How can an antibody grip a surface crowded with carboxylates? Burying these groups costs them their water, and the aromatic rings and exposed backbone between them need partners too. That is the problem posed by this site on a DUF695 domain-containing protein from Rathayibacter. All structures and binding outcomes here come from computation, not measurement.

The target sequence: MSETFLEIHVPLTREPGAPEQADDDEYLFPWIDEIETLLAELEGPVEEYDSGEEWANADGEPEYLFFVTGGTEAELAAVARSVALLPSVPTGVYATMNDSAGETGEGAPVDIGL

The starting antibody Fv: VH: QVQLQQSGPELVRPGASVKMSCKASGYTFTRYSMHWVKQRPGQALEWIGMILTSVGMATLNQKFRGKATLNVDKSSNTAYMQLSSLTSEDSAVYYCARFSFRSGYWGQGTTLTVSS VL: DIQMTQSPASLSASVGETVTITCRASENIGIRLTWYQQKQGKSPQLLVYNANNLGEGVPSRFSGSGSGTQFSLKINSLQPEDFGGYFCQHGDNIPTTFGGGTKLEVK

Folding the sequences together gives this model.
Amino acid sequence: MSETFLEIHVPLTREPGAPEQADDDEYLFPWIDEIETLLAELEGPVEEYDSGEEWANADGEPEYLFFVTGGTEAELAAVARSVALLPSVPTGVYATMNDSAGETGEGAPVDIGL
Amino acid sequence: QVQLQQSGPELVRPGASVKMSCKASGYTFTRYSMHWVKQRPGQALEWIGMILTSVGMATLNQKFRGKATLNVDKSSNTAYMQLSSLTSEDSAVYYCARFSFRSGYWGQGTTLTVSS
Amino acid sequence: DIQMTQSPASLSASVGETVTITCRASENIGIRLTWYQQKQGKSPQLLVYNANNLGEGVPSRFSGSGSGTQFSLKINSLQPEDFGGYFCQHGDNIPTTFGGGTKLEVK
């Protein structure tokens, strides 16, 4: 029926003084590609659930969401932890467990051991 | 139900500027980015850029640097794109789109005709 | 930038036939591929997301397959309403890019 997945929330932290418009070769979040590559190369049981997307939390702060499924909750949390510990990834990464009936980003918190 | 309602067709002269709109309904506007796409007949669709609606920060395809400017008005749930220094190469249908989780919502398109 | 190569550019078929359209990505994009249908003069409509999942209300005669760099859209037993345009889009990083499109015409 509903499919469960982990949402990995990564803050889109803007550099002070950054212009309101940047082009794609100045896209200031190089970790998006790094994370997407990590997720595309997973060999199970955890795998990508959906394409990542920009999203804003309840406080209006922008985040990029990544979606993974498969495995146990502990295995999902371990992947999220690996993402959070990549050198280029900003602080403030957190994870939520959701399902296909839920609203994006409104999952239940999952401790990823940070 | 998600709906993206775009402004009507535009007929403009070369060298002018145009501003088109995309009004969103059926979801929380500031939760998702808004994308803009150009479609000319016989050519692949081109991604113009996107804007983080919560903070008004835009990222543009390098091909559209200096051509397109993206903005939002959060109070009216409306995204805007301005195209400047228009030439016949800018004649196209322009879409706003929300490329969200397991869905793809597109506006109906705004036809721009640049005619001397 | 990821380049999407779609083939064929045009295709003629009869009602009741089965057709397949392909997209190739220039680098590994996992499952992050979307298929759209676009009728002339209309906006794109989602058919398949994440390579092989049907969008809401999409008939089961449509199916998507593939991962990595090779992807296909299959339409079994074509119906009159299936003629029109089809294209793919990758859901990897920006800039997102689109396949060149396939025009499916009645024979």

Numbering is sequential along each chain, and residues without a heavy-chain or light-chain label belong to the target. Each variant is compared with the reference, the best design so far.

What happens with heavy-chain R31W and Y32N plus light-chain R32F? Both heavy-chain residues rest on Trp55, the arginine also hydrogen-bonding to Ala56 and Asn57, while light-chain Arg32 pairs with Glu48. The variant ranks far worse. It finds no reliable pose, so no single swap can be blamed.

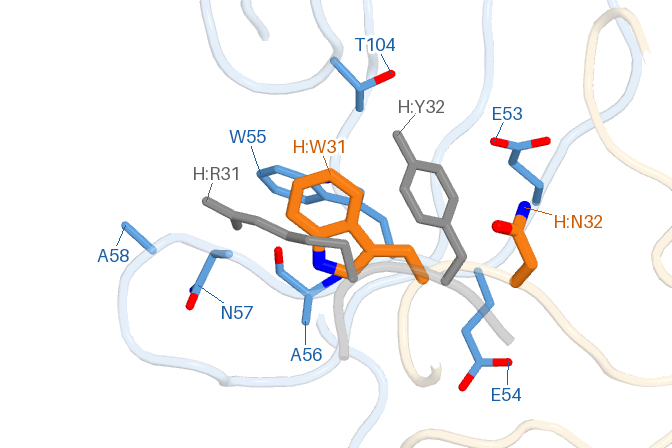
Heavy-chain R31W and Y32N near Trp55, Ala56 and Asn57, with old side chains gray, new ones orange and target residues blue. The close-ups each come from a single predicted structure, whose polar contacts are dashed; the discussion ignores those that don't recur across predictions.

How do heavy-chain Y32I, F101S and R102D fare? Heavy-chain Tyr32 touches Trp55, heavy-chain Phe101 sits against Phe5, Tyr49, Asp50 and Phe67, and heavy-chain Arg102 hydrogen-bonds to Asp50 and Ser100. The combination is predicted to be very harmful. Its placement is uncertain, plausibly because it gives up aromatic packing and brings a carboxylate toward Asp50.

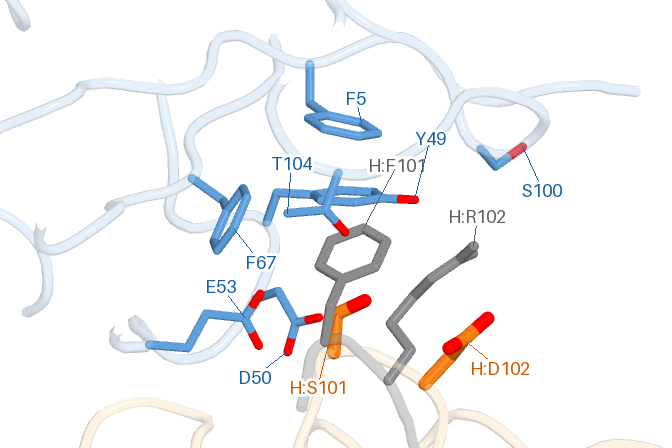
Heavy-chain F101S and R102D overlaid on the reference pose, near Phe5, Asp50 and Phe67.

What about heavy-chain A58T with light-chain G30N and D92F? The alanine pairs its backbone with Glu20 and Ala22, the glycine grazes Ala40 and Glu48, and the aspartate lies near Asp33 and Glu36. This variant ranks far lower. Without a dependable pose, the cause stays open.

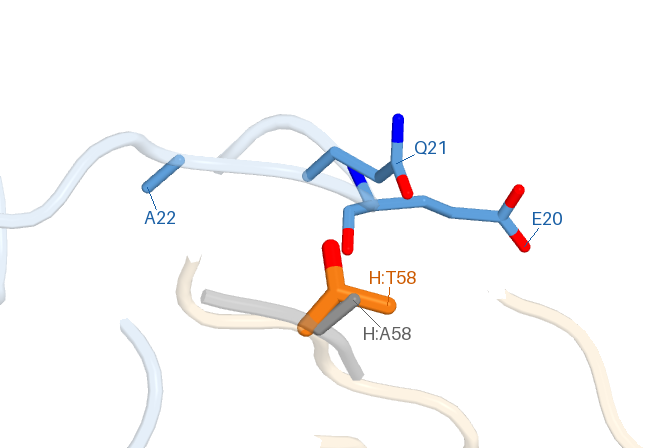
Heavy-chain A58T overlaid on the reference pose, beside Glu20, Gln21 and Ala22.

Suppose light-chain D92F comes with light-chain R32Y and heavy-chain M57K: what then? Besides the aspartate, this replaces the arginine paired with Glu48 and a methionine lying against Arg14 and Phe29. The result ranks far worse. No clear pose emerges, though a lysine near Arg14 could be repelled.

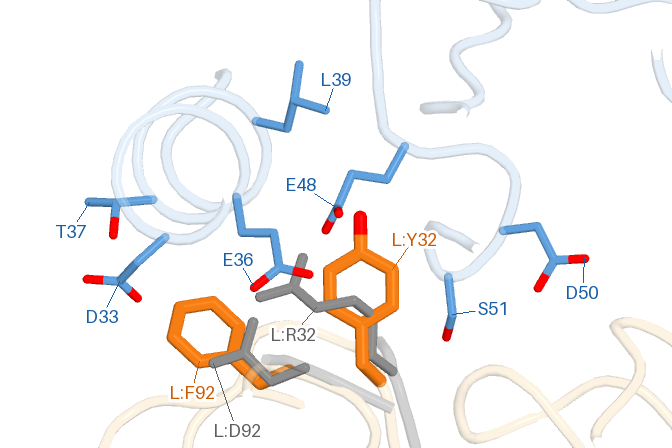
Light-chain R32Y and D92F overlaid on the reference pose, near Asp33, Glu36 and Glu48.

And if light-chain D92F joins heavy-chain M57S and light-chain I94R? The same aspartate and methionine go, along with an isoleucine touching Tyr27. The variant ranks better and becomes the reference. Light-chain Phe92 rests on Glu36, light-chain Arg94 keeps Tyr27 and adds a salt bridge to Glu54, and heavy-chain Ser57 makes no lasting contact. Trading negative charge for positive probably suits this acidic patch, though the swaps share the credit.

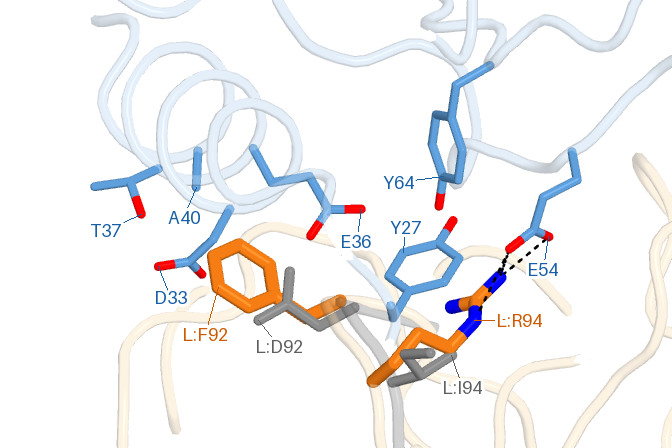
Light-chain D92F and I94R among Tyr27, Asp33, Glu36 and Glu54.

What do heavy-chain S33P and T59L do alongside light-chain R32F? The serine now only brushes Glu54, the threonine touches Tyr27, and the arginine still pairs with Glu48. The set is predicted to be helpful and is carried forward. In a shifted pose, heavy-chain Pro33 meets Glu54, heavy-chain Leu59 spans Asp23 and Tyr27, and light-chain Phe32 covers Glu48, Asp50 and Ser51. Heavy-chain Ala58 regains its backbone pairing with Glu20 and Ala22. Closer packing may outweigh the lost salt bridge.

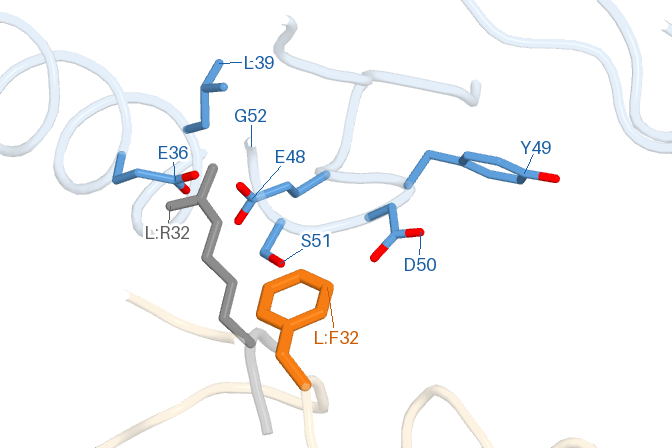
Light-chain R32F beside Glu48, Asp50 and Ser51.

Where do light-chain F32S and P95Q lead? The phenylalanine covers the acidic stretch just described, and the proline hardly reaches Asp24. This variant ranks higher and takes over as the reference. Light-chain Ser32 hydrogen-bonds to Asp50 and Ser51, while light-chain Gln95 has no persistent partner. Elsewhere, heavy-chain Arg98 gains a salt bridge to Glu103. A small hydroxyl may satisfy polar groups that the ring merely covered, although the glutamine could contribute indirectly.

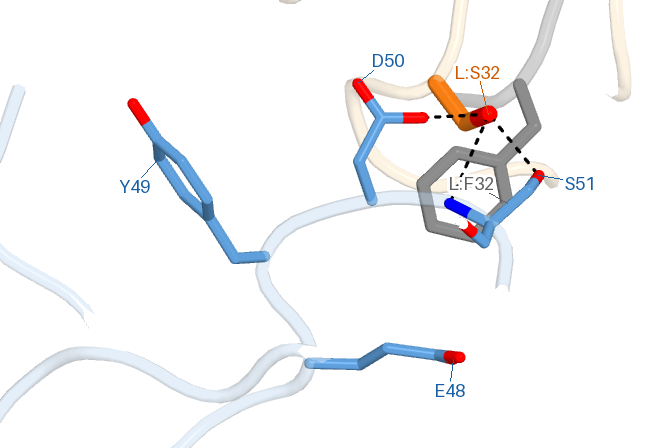
Light-chain F32S next to Asp50 and Ser51.

What follows from heavy-chain L59T and light-chain R94P? The leucine lies on Asp23 and Tyr27, and the arginine, also against Tyr27, now bridges Asp24 and Asp33. The pair ranks far lower. Heavy-chain Thr59 touches Asp24 instead, and light-chain Pro94 keeps only Tyr27. Leaving those carboxylates without their positive partner is a likely cost.

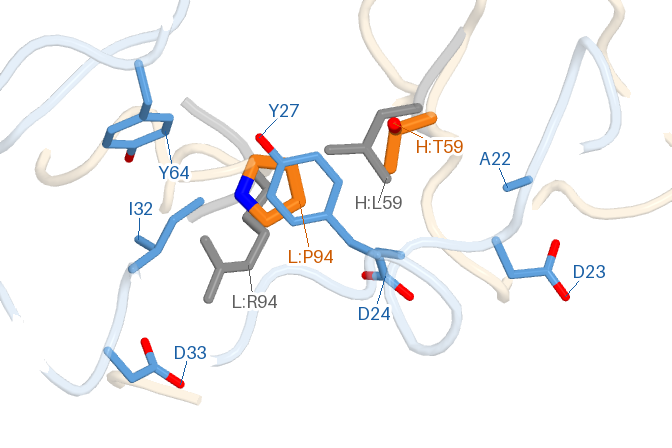
Heavy-chain L59T and light-chain R94P around Asp23, Asp24, Tyr27 and Asp33.

How does the design respond to heavy-chain S57G and S100A with light-chain F92Y? Heavy-chain Ser57 skims Arg14 and Glu20, heavy-chain Ser100 hydrogen-bonds to Glu53, and light-chain Phe92 lies loosely along Asp50 to Glu54. These swaps are predicted to be very harmful. The tyrosine gains a hydrogen bond to Asp50, but the alanine cannot donate one to Glu53, and the Glu103 salt bridge disappears. Those losses, perhaps with added flexibility from glycine, may explain the drop.

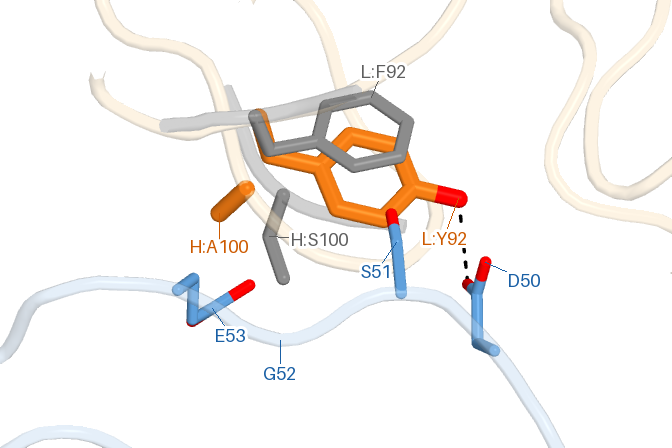
Light-chain F92Y and heavy-chain S100A near Asp50 and Glu53.

What is the effect of heavy-chain Y32I with light-chain Y49E? The first tyrosine now just grazes Glu103 and Thr104, and the second rests on the target's Ser100. The variant ranks worse. Neither replacement holds a contact, and the Glu103 salt bridge is lost. Both rings may support neighboring interactions, and added negative charge probably fits poorly here.

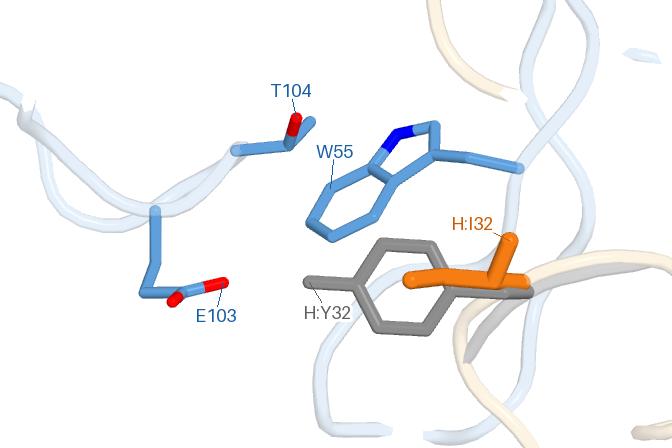
Heavy-chain Y32I near Trp55, Glu103 and Thr104.

How about heavy-chain L59K with light-chain Y49D and R94Y? These replace the leucine on Asp23 and Tyr27, the tyrosine on Ser100, and the arginine bridging Asp24 and Asp33. Together they rank far worse. The lysine pairs with Asp24, and the new tyrosine nestles against Tyr27, Ile32 and Tyr64. However, the Asp33 salt bridge is gone and light-chain Asp49 sits near Asp50, so unfavorable electrostatics may outweigh the new packing.

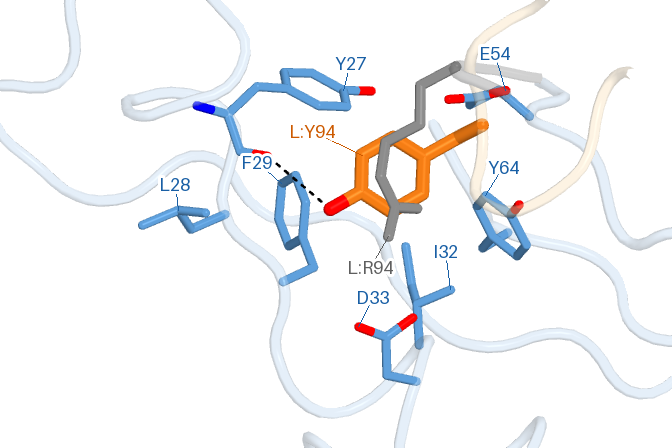
Light-chain R94Y among Tyr27, Ile32, Asp33 and Tyr64.

What comes of heavy-chain P33E and F101V? The proline lies against Glu54, and the phenylalanine contacts Phe5, Tyr49, Asp50 and Phe67. The prediction is that they are very harmful. The pose moves, and heavy-chain Arg31 loses its hydrogen bonds to Ala56. The glutamate hydrogen-bonds to Tyr64 but brings like charge close to Glu54, while the valine touches only Ser51. Repulsion and lost aromatic packing are both plausible causes.

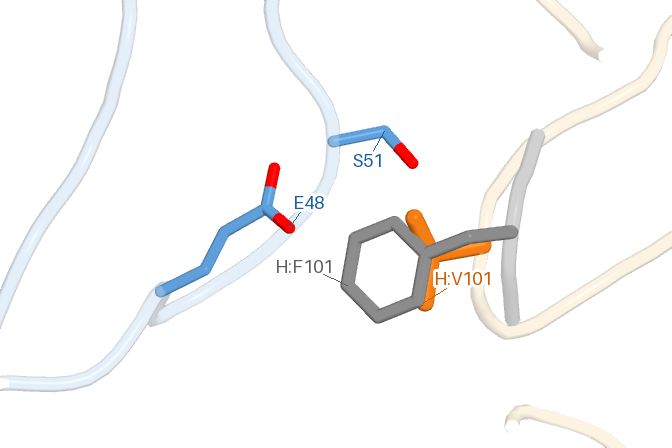
Heavy-chain F101V near Glu48 and Ser51, with the reference overlaid on the new pose.

What do heavy-chain R31K and M50L change? The arginine lies along Trp55, Asn57 and Ala58 and hydrogen-bonds to Ala56, while the methionine touches Glu54. The swaps are predicted to be harmless, ranking about level, so the reference stays. The lysine retains Trp55 and the backbone pairing with Ala56 and adds a salt bridge to Glu106, while the leucine scarcely reaches Glu54. Gains and losses may roughly cancel.

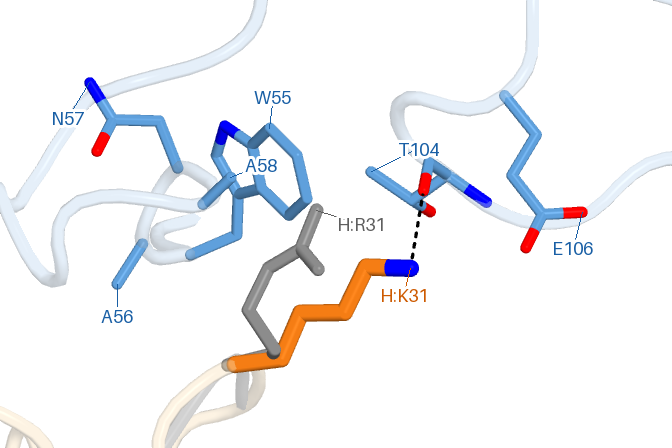
Heavy-chain R31K near Trp55, Ala56 and Glu106.

What happens when heavy-chain P33W accompanies light-chain S32N and H90L? The proline contacts Glu54, the serine hydrogen-bonds to Asp50 and Ser51, and the histidine brushes Ser51. This variant ranks far lower. It has no trustworthy pose, so crowding by tryptophan is only a guess.

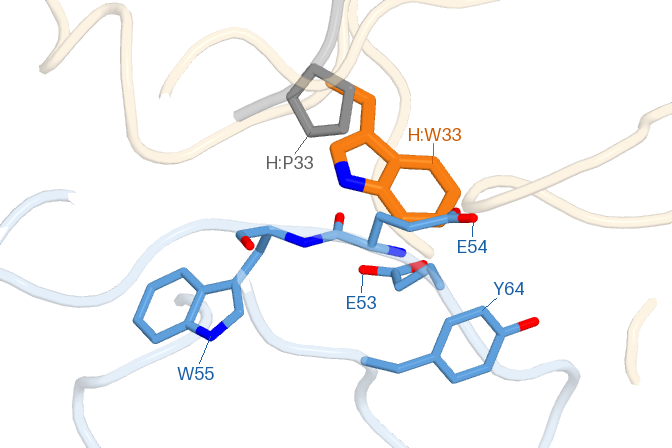
Heavy-chain P33W overlaid on the reference pose, near Glu54, Trp55 and Tyr64.

How do heavy-chain R98V and F101Y fare with light-chain S32T? The arginine pairs with Glu103, the phenylalanine sits among Phe5, Tyr49 and Phe67, and the serine engages Asp50 and Ser51. The variant ranks far worse. The valine has no stable contact, the tyrosine touches only Asp50, and the threonine loses the serine's hydrogen bonds. Even an added hydroxyl or methyl may disturb the fit, but the lost salt bridge could matter as much.

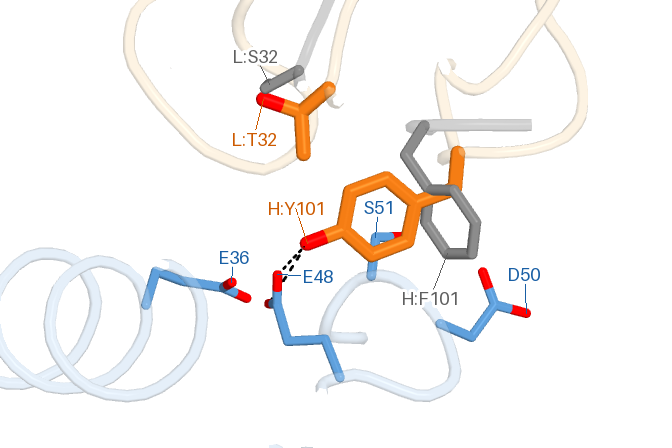
Heavy-chain F101Y and light-chain S32T near Asp50 and Ser51, with the reference overlaid on the new pose.

The best design overall carries heavy-chain S33P, M57S and T59L with light-chain R32S, D92F, I94R and P95Q. It ranks far higher than the start, and its interface is predicted with confidence.

Its sequence: VH: QVQLQQSGPELVRPGASVKMSCKASGYTFTRYPMHWVKQRPGQALEWIGMILTSVGSALLNQKFRGKATLNVDKSSNTAYMQLSSLTSEDSAVYYCARFSFRSGYWGQGTTLTVSS VL: DIQMTQSPASLSASVGETVTITCRASENIGISLTWYQQKQGKSPQLLVYNANNLGEGVPSRFSGSGSGTQFSLKINSLQPEDFGGYFCQHGFNRQTTFGGGTKLEVK

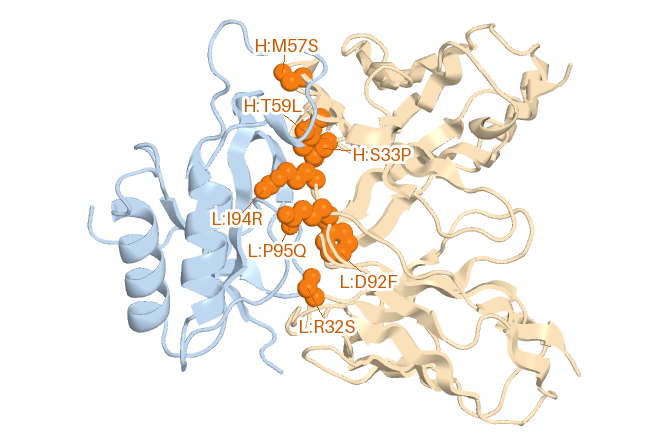
The final complex, with the target pale blue, the binder pale orange and side chains that differ from the start as orange spheres.

What does this target want? Because swaps came in groups, the lessons for single positions are inferences. The predictions favor positive partners for its carboxylates: light-chain Arg94 for Asp24 and Asp33, heavy-chain Arg98 for Glu103, and heavy-chain Arg65 for Asp23 and Glu26. They favor small hydroxyls at light-chain Ser32, facing Asp50 and Ser51, and heavy-chain Ser100, facing Glu53.

Packing is best served in these models by heavy-chain Phe101 against Phe5, Tyr49 and Phe67, compact heavy-chain Pro33 at Glu54, and heavy-chain Leu59 on Tyr27. Heavy-chain position 31 accepts arginine or lysine along Trp55, and heavy-chain Ala58 and Leu60 supply backbone pairing with the Glu20 to Ala22 loop.

The predictions argue against placing carboxylates near Asp50 or Glu54, replacing heavy-chain Phe101, enlarging heavy-chain Pro33, or giving up the salt bridges of light-chain Arg94 and heavy-chain Arg98.